# Nanobody replacements against an antibiotic biosynthesis monooxygenase

Target, an antibiotic biosynthesis monooxygenase from Pseudomonadota: MPGNTSKSQRIYRVDRFAVPISVRAEFLDRVRQTHEVLRTQPGFLQDMLLEQAAGNEHHIVTIVEWEDAAALAPAKVNVQAMQRKMNFDPQEFLAQNGIKAEIGNYLSI

Starting nanobody, numbered sequentially along its chain: QVQLQESGGGLVQAGGSLRLSCAASGSVSDNNLMTWYRQAPGKQREWVATMLTSGFLLYASSVEGRFTLSRDNAKNTVYLQMNSLKPEDTAVYYCNLFIDSRFYWGQGTQVTVSS

Modelled complex:
């Protein structure tokens, strides 16, 4: 069972996306695949995928809670490994489809 | 509620093989995420391998090439075939299931690899 009572500080990765409706389904498939990998990683606590449906451009927010910042780099490596196996370039995908993204890491206060 | 039961652990000499099983019971859909972890005494839990809902298989670098995941859908069971075992593979192995936004854990099965 997971149990870690010794922590430095919780960190939250919050990504905000403005996603044209025409690519919403593929975008969410990619997000779900990424979050499956994140859920397996040491230090993962929980995630949440949120959507505001608004006409031709939906706003999607993804939130991942981590035990501390040390968990972030290993998780990123494994997400990138999955993306390579799937021949998927996330930066290219966002740019080609006009998806705007704002990415940030937040400390628990 | 879903319940998980690991089995197949035991004592094996270095270079040997074991197959671990994780059987799921209860209300189980096919859309689930199954992961193996391991924990040696005094160490943090280590991710070992995951079968994604898409069927893609991911392995930690320390076991890639030696361990293989497979699934028997009829039995709701996932297997971890462990070959070329090393003493550093000694740990309690835990199966984990993510379904319906909830994590379920098994009780663990001990694997001991002697030199």
């Amino acid at each position: 069972m997971p149990g870690n009572t010794s922590k430095s500080q919780r960190i939250y990765r919050v990504d905000r996306f403005a996603v044209p409706i025409s690519v919403r389904a593929e975008f969410l498939d990619r997000v779900r695949q990424t979050h499956e990998v994140l859920r397996t990683q040491p230090g993962f606590l929980q995630d949440m995928l949120l959507e505001q449906a608004a006409g031709n451009e939906h706003h999607i927010v993804t939130i991942v809670e981590w035990e501390d910042a040390a968990a972030l780099a290993p998780a990123k490596v494994n997400v990138q490994a999955m993306q390579r196996k799937m021949n998927f370039d996330p930066q290219e995908f966002l740019a080609q489809n006009g998806i705007k993204a704002e990415i940030g890491n937040y400390l628990s206060i | 509620q879903v319940q998980l039961q690991e089995s197949g652990g035991g004592l094996v000499q270095a270079g040997g093989s074991l197959r671990l099983s994780c059987a799921a019971s209860g209300s189980v859909s096919d859309n689930n995420l199954m992961t193996w972890y391991r924990q040696a005494p005094g160490k943090q839990r280590e991710w070992v391998a995951t079968m994604l809902t898409s069927g893609f298989l991911l392995y930690a670098s320390s076991v890639e090439g030696r361990f293989t995941l497979s699934r028997d859908n009829a039995k709701n069971t996932v297997y971890l075939q462990m070959n070329s075992l090393k003493p550093e593979d000694t740990a309690v192995y835990y199966c984990n299931l993510f379904i319906d936004s909830r994590f379920y854990w098994g009780q663990g099965t001990q694997v001991t690899v002697s030199s």

Every structure and binding outcome here comes from computational prediction, and none is measured.

## T53->R

The replacement T53->R, in the binder's CDR2, is expected to hurt. T53 lies against the target's helical residue E36 and hydrogen bonds to it through both backbone and side chain. Arginine could in principle pair with that glutamate, but this candidate has no reliable predicted placement on the target. A short hydroxyl side chain may suit the spacing better. The starting sequence remains the working design, on which the next replacement is made.

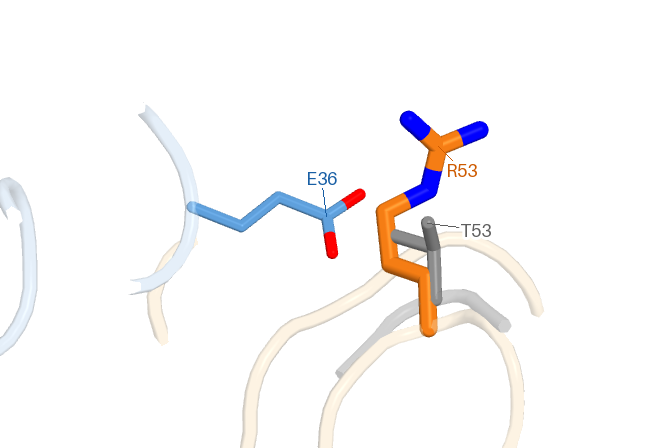
T53->R beside target E36, with the old side chain in gray, the new one in orange and the target in blue. Here and below, any dashes link polar atoms that lie close in one sampled model; some don't hold up in repeat predictions, and the text doesn't count them.

## L52->V

Shortening a CDR2 side chain with L52->V is also expected to hurt. The binder's L52 rests on target E36 and V37, and with valine the arrangement of the complex becomes uncertain. Valine is still hydrophobic, but it branches closer to the backbone and may not reach across the same patch. Leucine stays.

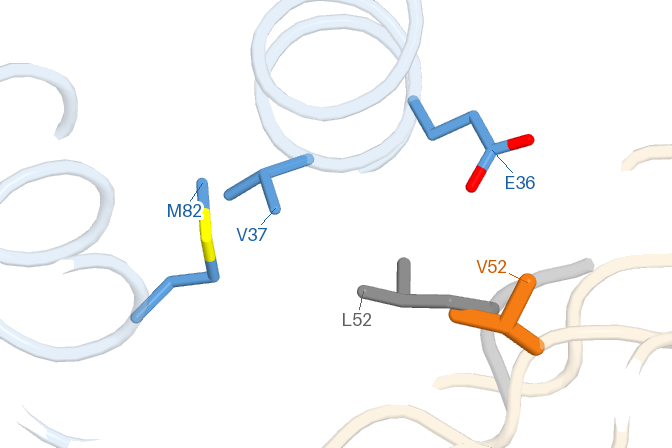
L52->V with target E36, V37 and M82.

## F98->E

In CDR3, F98->E is expected to hurt and is not kept. The binder's F98 sits against target R39, whose long chain and flat, charged end can both accommodate an aromatic ring. Glutamate offers a complementary charge, yet the candidate does not settle into a dependable pose. The ring's surface is probably worth more here than a possible salt bridge.

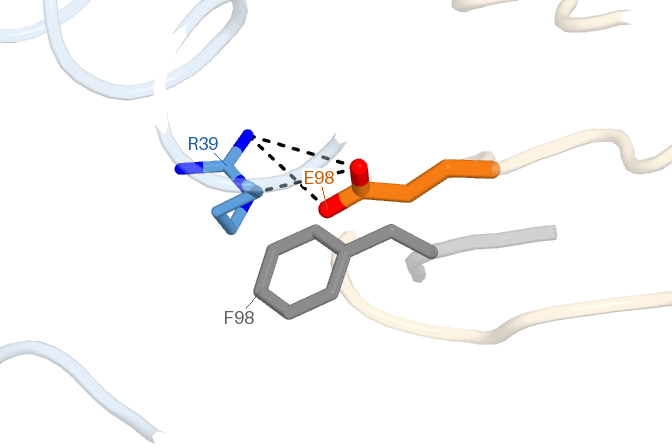
F98->E next to target R39.

## T53->W

This candidate carries T53->W, which is expected to hurt. Tryptophan removes the hydroxyl that bonds to target E36 and puts a bulky ring system in its place. Crowding or the loss of that bond could be responsible, although the predicted complex is too uncertain to say. The working design keeps threonine.

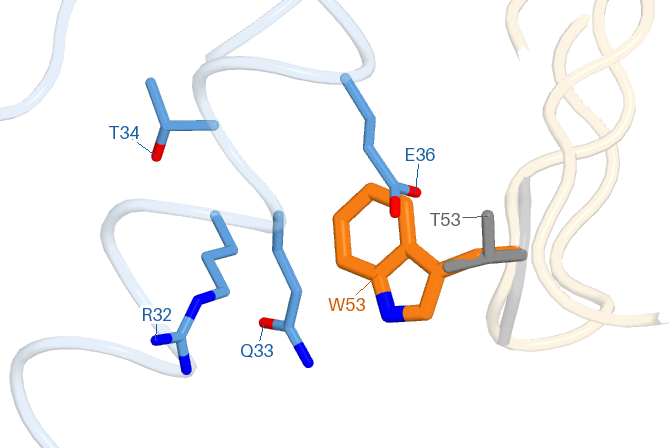
T53->W overlaid on the earlier design's pose, with target R32, Q33, T34 and E36.

## F56->P + F98->Y

Together, F56->P + F98->Y are expected to hurt, so the pair is dropped. In the working design, binder F56 touches target M86 and binder F98 touches target R39. The candidate gives no trustworthy contacts for comparison. Proline removes an aromatic surface and constrains the CDR2 backbone, whereas tyrosine only adds a hydroxyl, but this candidate alone cannot separate their effects.

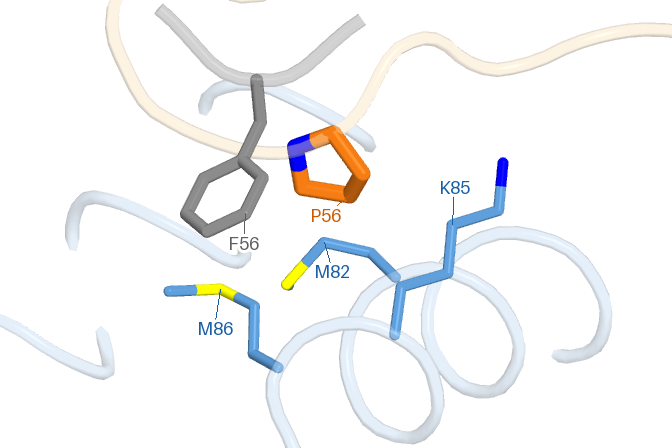
F56->P near target M82, K85 and M86.

## T53->K + F98->Y

The pair T53->K + F98->Y is expected to hurt as well. These binder positions ordinarily meet target E36 and R39, respectively, and after the change it is unclear how the nanobody sits. Lysine, like arginine, may be a poor substitute for threonine's close hydrogen bond to E36, though the accompanying replacement clouds that reading. The working design is unchanged.

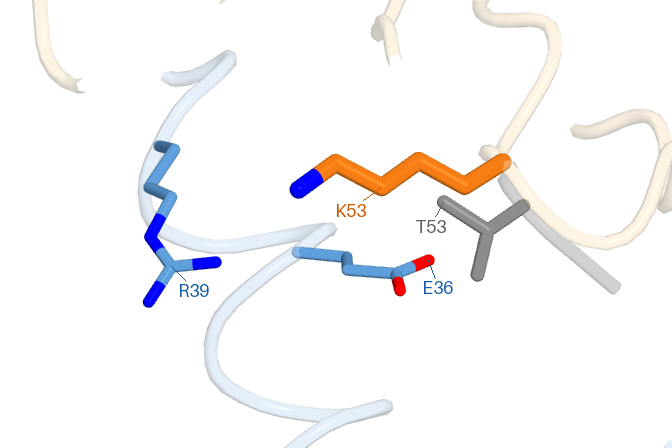
T53->K with target E36 and R39.

## L52->F

Enlarging the binder's side chain with L52->F is expected to hurt. Leucine's contacts with target E36 and V37 give way to a poorly defined complex. Since both the smaller valine and the larger phenylalanine fall behind, the site seems to select for shape as well as hydrophobicity. L52 is retained.

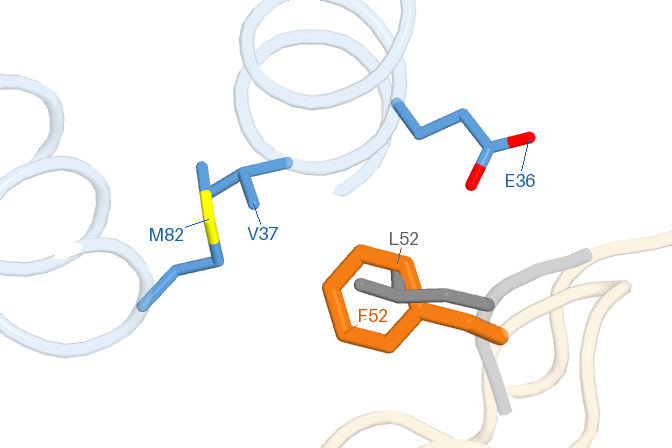
L52->F alongside target E36, V37 and M82.

## S54->Y + F103->E

Combining S54->Y + F103->E is expected to hurt, and neither is carried forward. Binder S54, in CDR2, has no consistent contact with the target, while binder F103, in CDR3, leans on target R39 and F44. No convincing docked arrangement emerges for the candidate. Added bulk at 54, the exchange of a ring for an acid at 103, or both could account for the result.

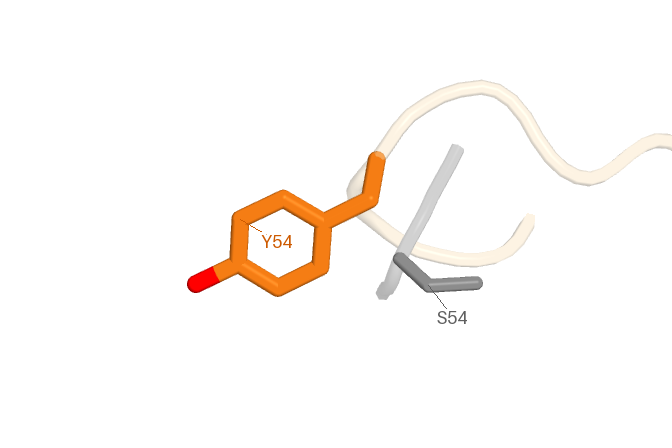
S54->Y overlaid on the earlier design's pose, with no target residue near enough to draw.

## T53->Q

The neutral, polar replacement T53->Q is expected to hurt. Glutamine can donate hydrogen bonds, but the prediction offers no reliable counterpart to threonine's hold on target E36. Arginine, tryptophan, lysine and glutamine are all longer than threonine, which suggests that compactness matters at this binder position. The starting sequence is still the working design.

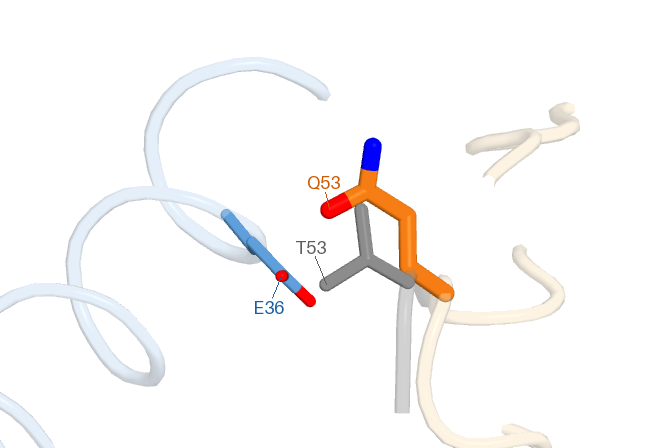
T53->Q beside target E36.

## F56->L

In CDR2, F56->L is expected to help, and it enters the working design. Phenylalanine contacts target M86, whereas leucine contacts both M86 and K85 on the same helix. Its branched aliphatic side chain plausibly fits better against the methionine and the hydrocarbon stem of the lysine than a flat ring does.

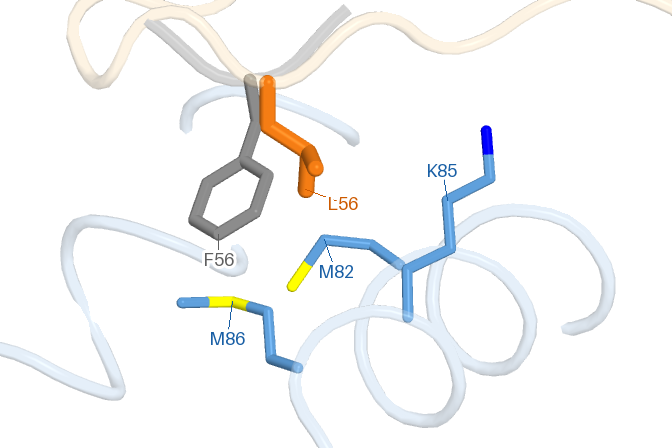
F56->L with target M82, K85 and M86.

## L33->R

The CDR1 replacement L33->R is expected to hurt badly. Binder L33 lies against target E36, and with arginine the nanobody can no longer be placed with confidence. Once again, a positive charge near E36 brings no benefit. The longer side chain may crowd the helix or be repelled by target R39. The working design keeps L33.

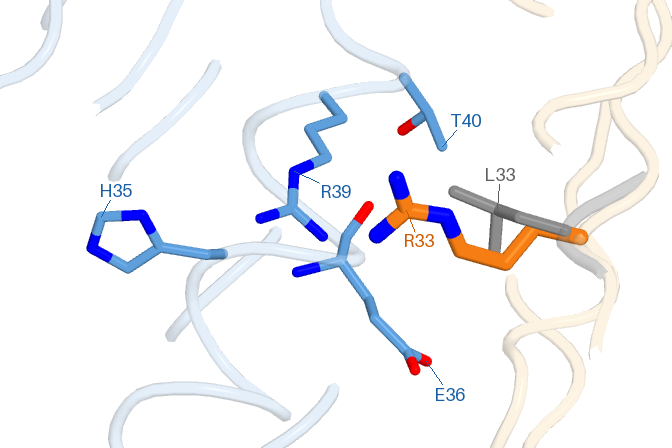
L33->R overlaid on the earlier design's pose, with target H35, E36, R39 and T40.

## F98->Y

Made by itself, F98->Y is expected to help, and it joins F56->L in the working design. Tyrosine rests on target R39 just as phenylalanine does, so the contacts do not explain the gain. A ring with a polar tip may suit these charged surroundings. The result also points to F56->P and T53->K as the likely liabilities in the earlier pairs, although those were made on the starting sequence.

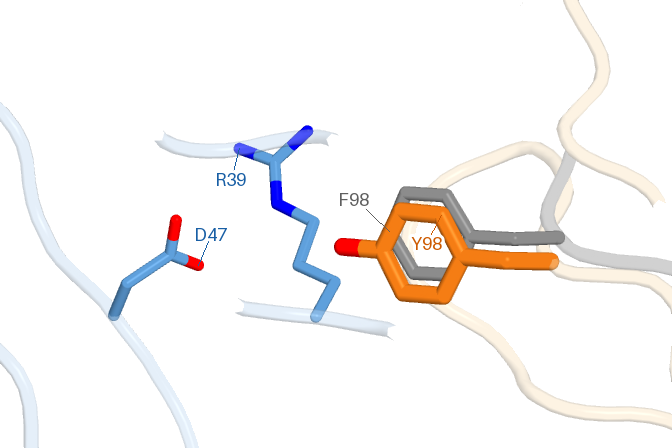
F98->Y with target R39 and D47.

## L57->P + F103->W

With L57->P + F103->W, predicted binding is about the same, and the pair is not adopted. Binder residue 57 hydrogen bonds to target K85 through its backbone, and proline preserves that bond. At binder position 103, tryptophan still meets target F44 but loses phenylalanine's contact with R39. The replacements may each be neutral, or their effects may cancel.

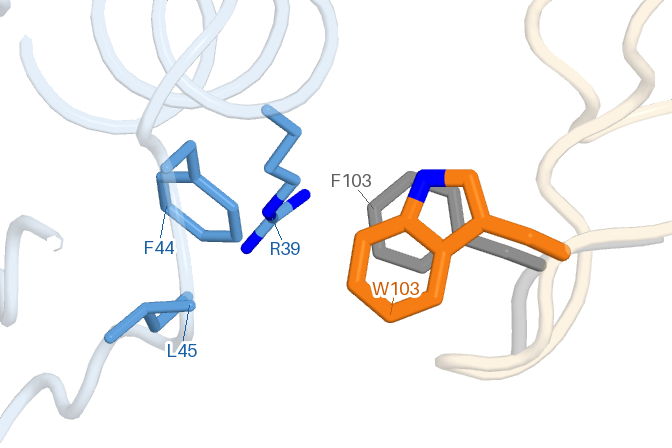
F103->W near target R39, F44 and L45.

## M34->P + F103->K

The combination M34->P + F103->K is expected to help greatly, and both replacements pass into the working design. Binder position 34, in CDR1, makes no consistent target contact as either methionine or proline. At 103, phenylalanine's packing against target R39 and F44 is exchanged for a hydrogen bond from lysine to the R39 backbone.

Lysine's flexible chain can bring its amine to a backbone carbonyl, even one belonging to a positively charged residue. Proline might meanwhile steady CDR1. Neither replacement is tried alone, so the gain belongs to the pair.

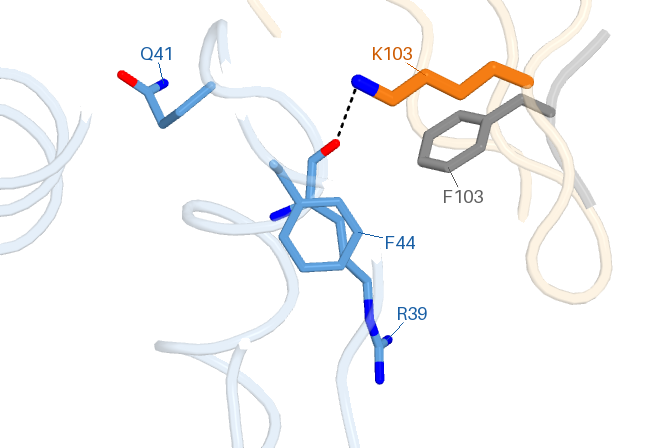
F103->K with target R39, Q41 and F44.

## T53->Y + L56->W

Placing aromatics in CDR2 with T53->Y + L56->W is expected to hurt severely. Binder Y53 keeps the backbone hydrogen bond and the packing with target E36, but threonine's side-chain bond is gone. Binder W56 touches target K85 and M86, as leucine does. A new hydrogen bond from binder T50 to target T40 does not rescue the candidate.

The lost bond fits the earlier results at 53, and tryptophan may be too bulky at 56, but their shares cannot be separated. Both are discarded.

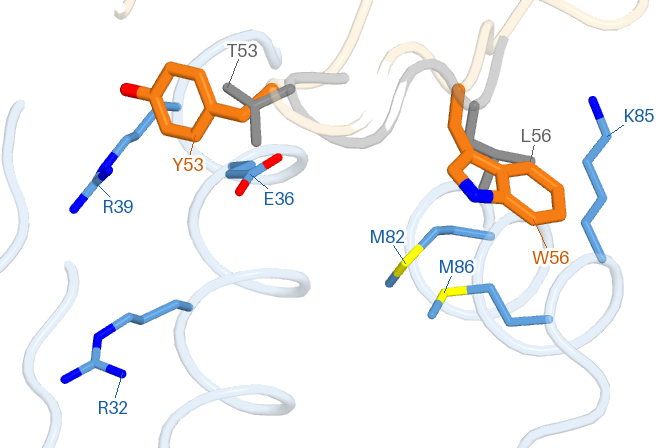
T53->Y + L56->W with target R32, E36, R39, M82, K85 and M86.

## T50->D

At the start of CDR2, T50->D is expected to hurt a great deal. Binder T50 sits against target T40, and aspartate keeps that contact while adding a hydrogen bond. The surroundings shift too. Binder T35 now touches target T40, binder L33 leaves target E36, and binder K103 moves its hydrogen bond from the backbone of target R39 to that of F44, which it also rests against.

One plausible reading is that partly burying a carboxylate costs more than the new bond returns and unsettles neighboring contacts. T50 stays.

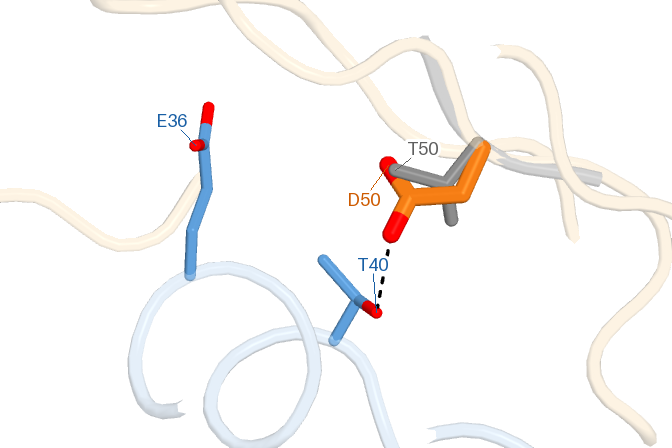
T50->D beside target E36 and T40.

## L56->E

Introducing an acid with L56->E is expected to hurt, so leucine is kept. Glutamate stays against target K85 and forms a salt bridge with it, but loses leucine's contact with target M86. The binder's framework residue E64 also loses its own salt bridge to K85. The candidate thus appears to trade one ion pair for another while giving up hydrophobic packing.

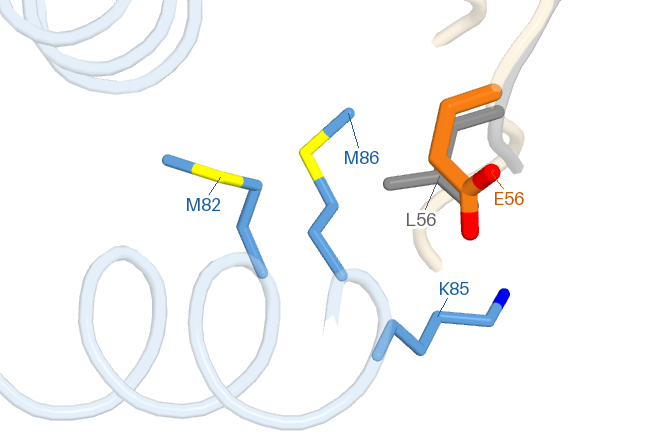
L56->E with target M82, K85 and M86.

## The final design and what the target favors

The best design overall carries M34->P + F56->L + F98->Y + F103->K. Together these are expected to help greatly relative to the start, and the interface is predicted with confidence.

Final nanobody: QVQLQESGGGLVQAGGSLRLSCAASGSVSDNNLPTWYRQAPGKQREWVATMLTSGLLLYASSVEGRFTLSRDNAKNTVYLQMNSLKPEDTAVYYCNLYIDSRKYWGQGTQVTVSS

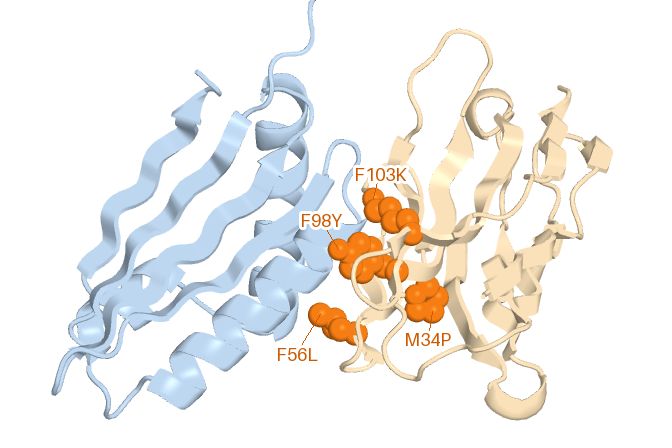
The whole final complex, with the target in pale blue, the binder in pale orange and the side chains that differ from the start as orange spheres.

The predictions favor a close fit of modest, uncharged side chains along the target helix bearing E36, V37 and T40. Binder L33, T50, L52 and T53 cover this stretch, with leucine's shape preferred at 52 and threonine's short hydrogen-bonding side chain at 53. The binder's framework adds contacts that no candidate tests directly: Y37 bonds to the backbone of target T40, and W47 lies against target T40, P42 and N78.

On the target helix bearing M82, K85 and M86, the predictions favor aliphatic packing from binder L56, supported by L58, a backbone hydrogen bond from residue 57 and the salt bridge from E64. Around target R39 and F44, they favor an aromatic ring at binder position 98, preferably tyrosine. Lysine at 103, reaching the R39 backbone, is favored in combination with proline at 34.

The predictions disfavor longer side chains at binder position 53, resizing L52, and charges at 33, 50, 56 or 98 of the kinds tried here. A nearby opposite charge on the target, or even a new hydrogen bond or salt bridge, is not by itself a reason to replace a side chain that already fits.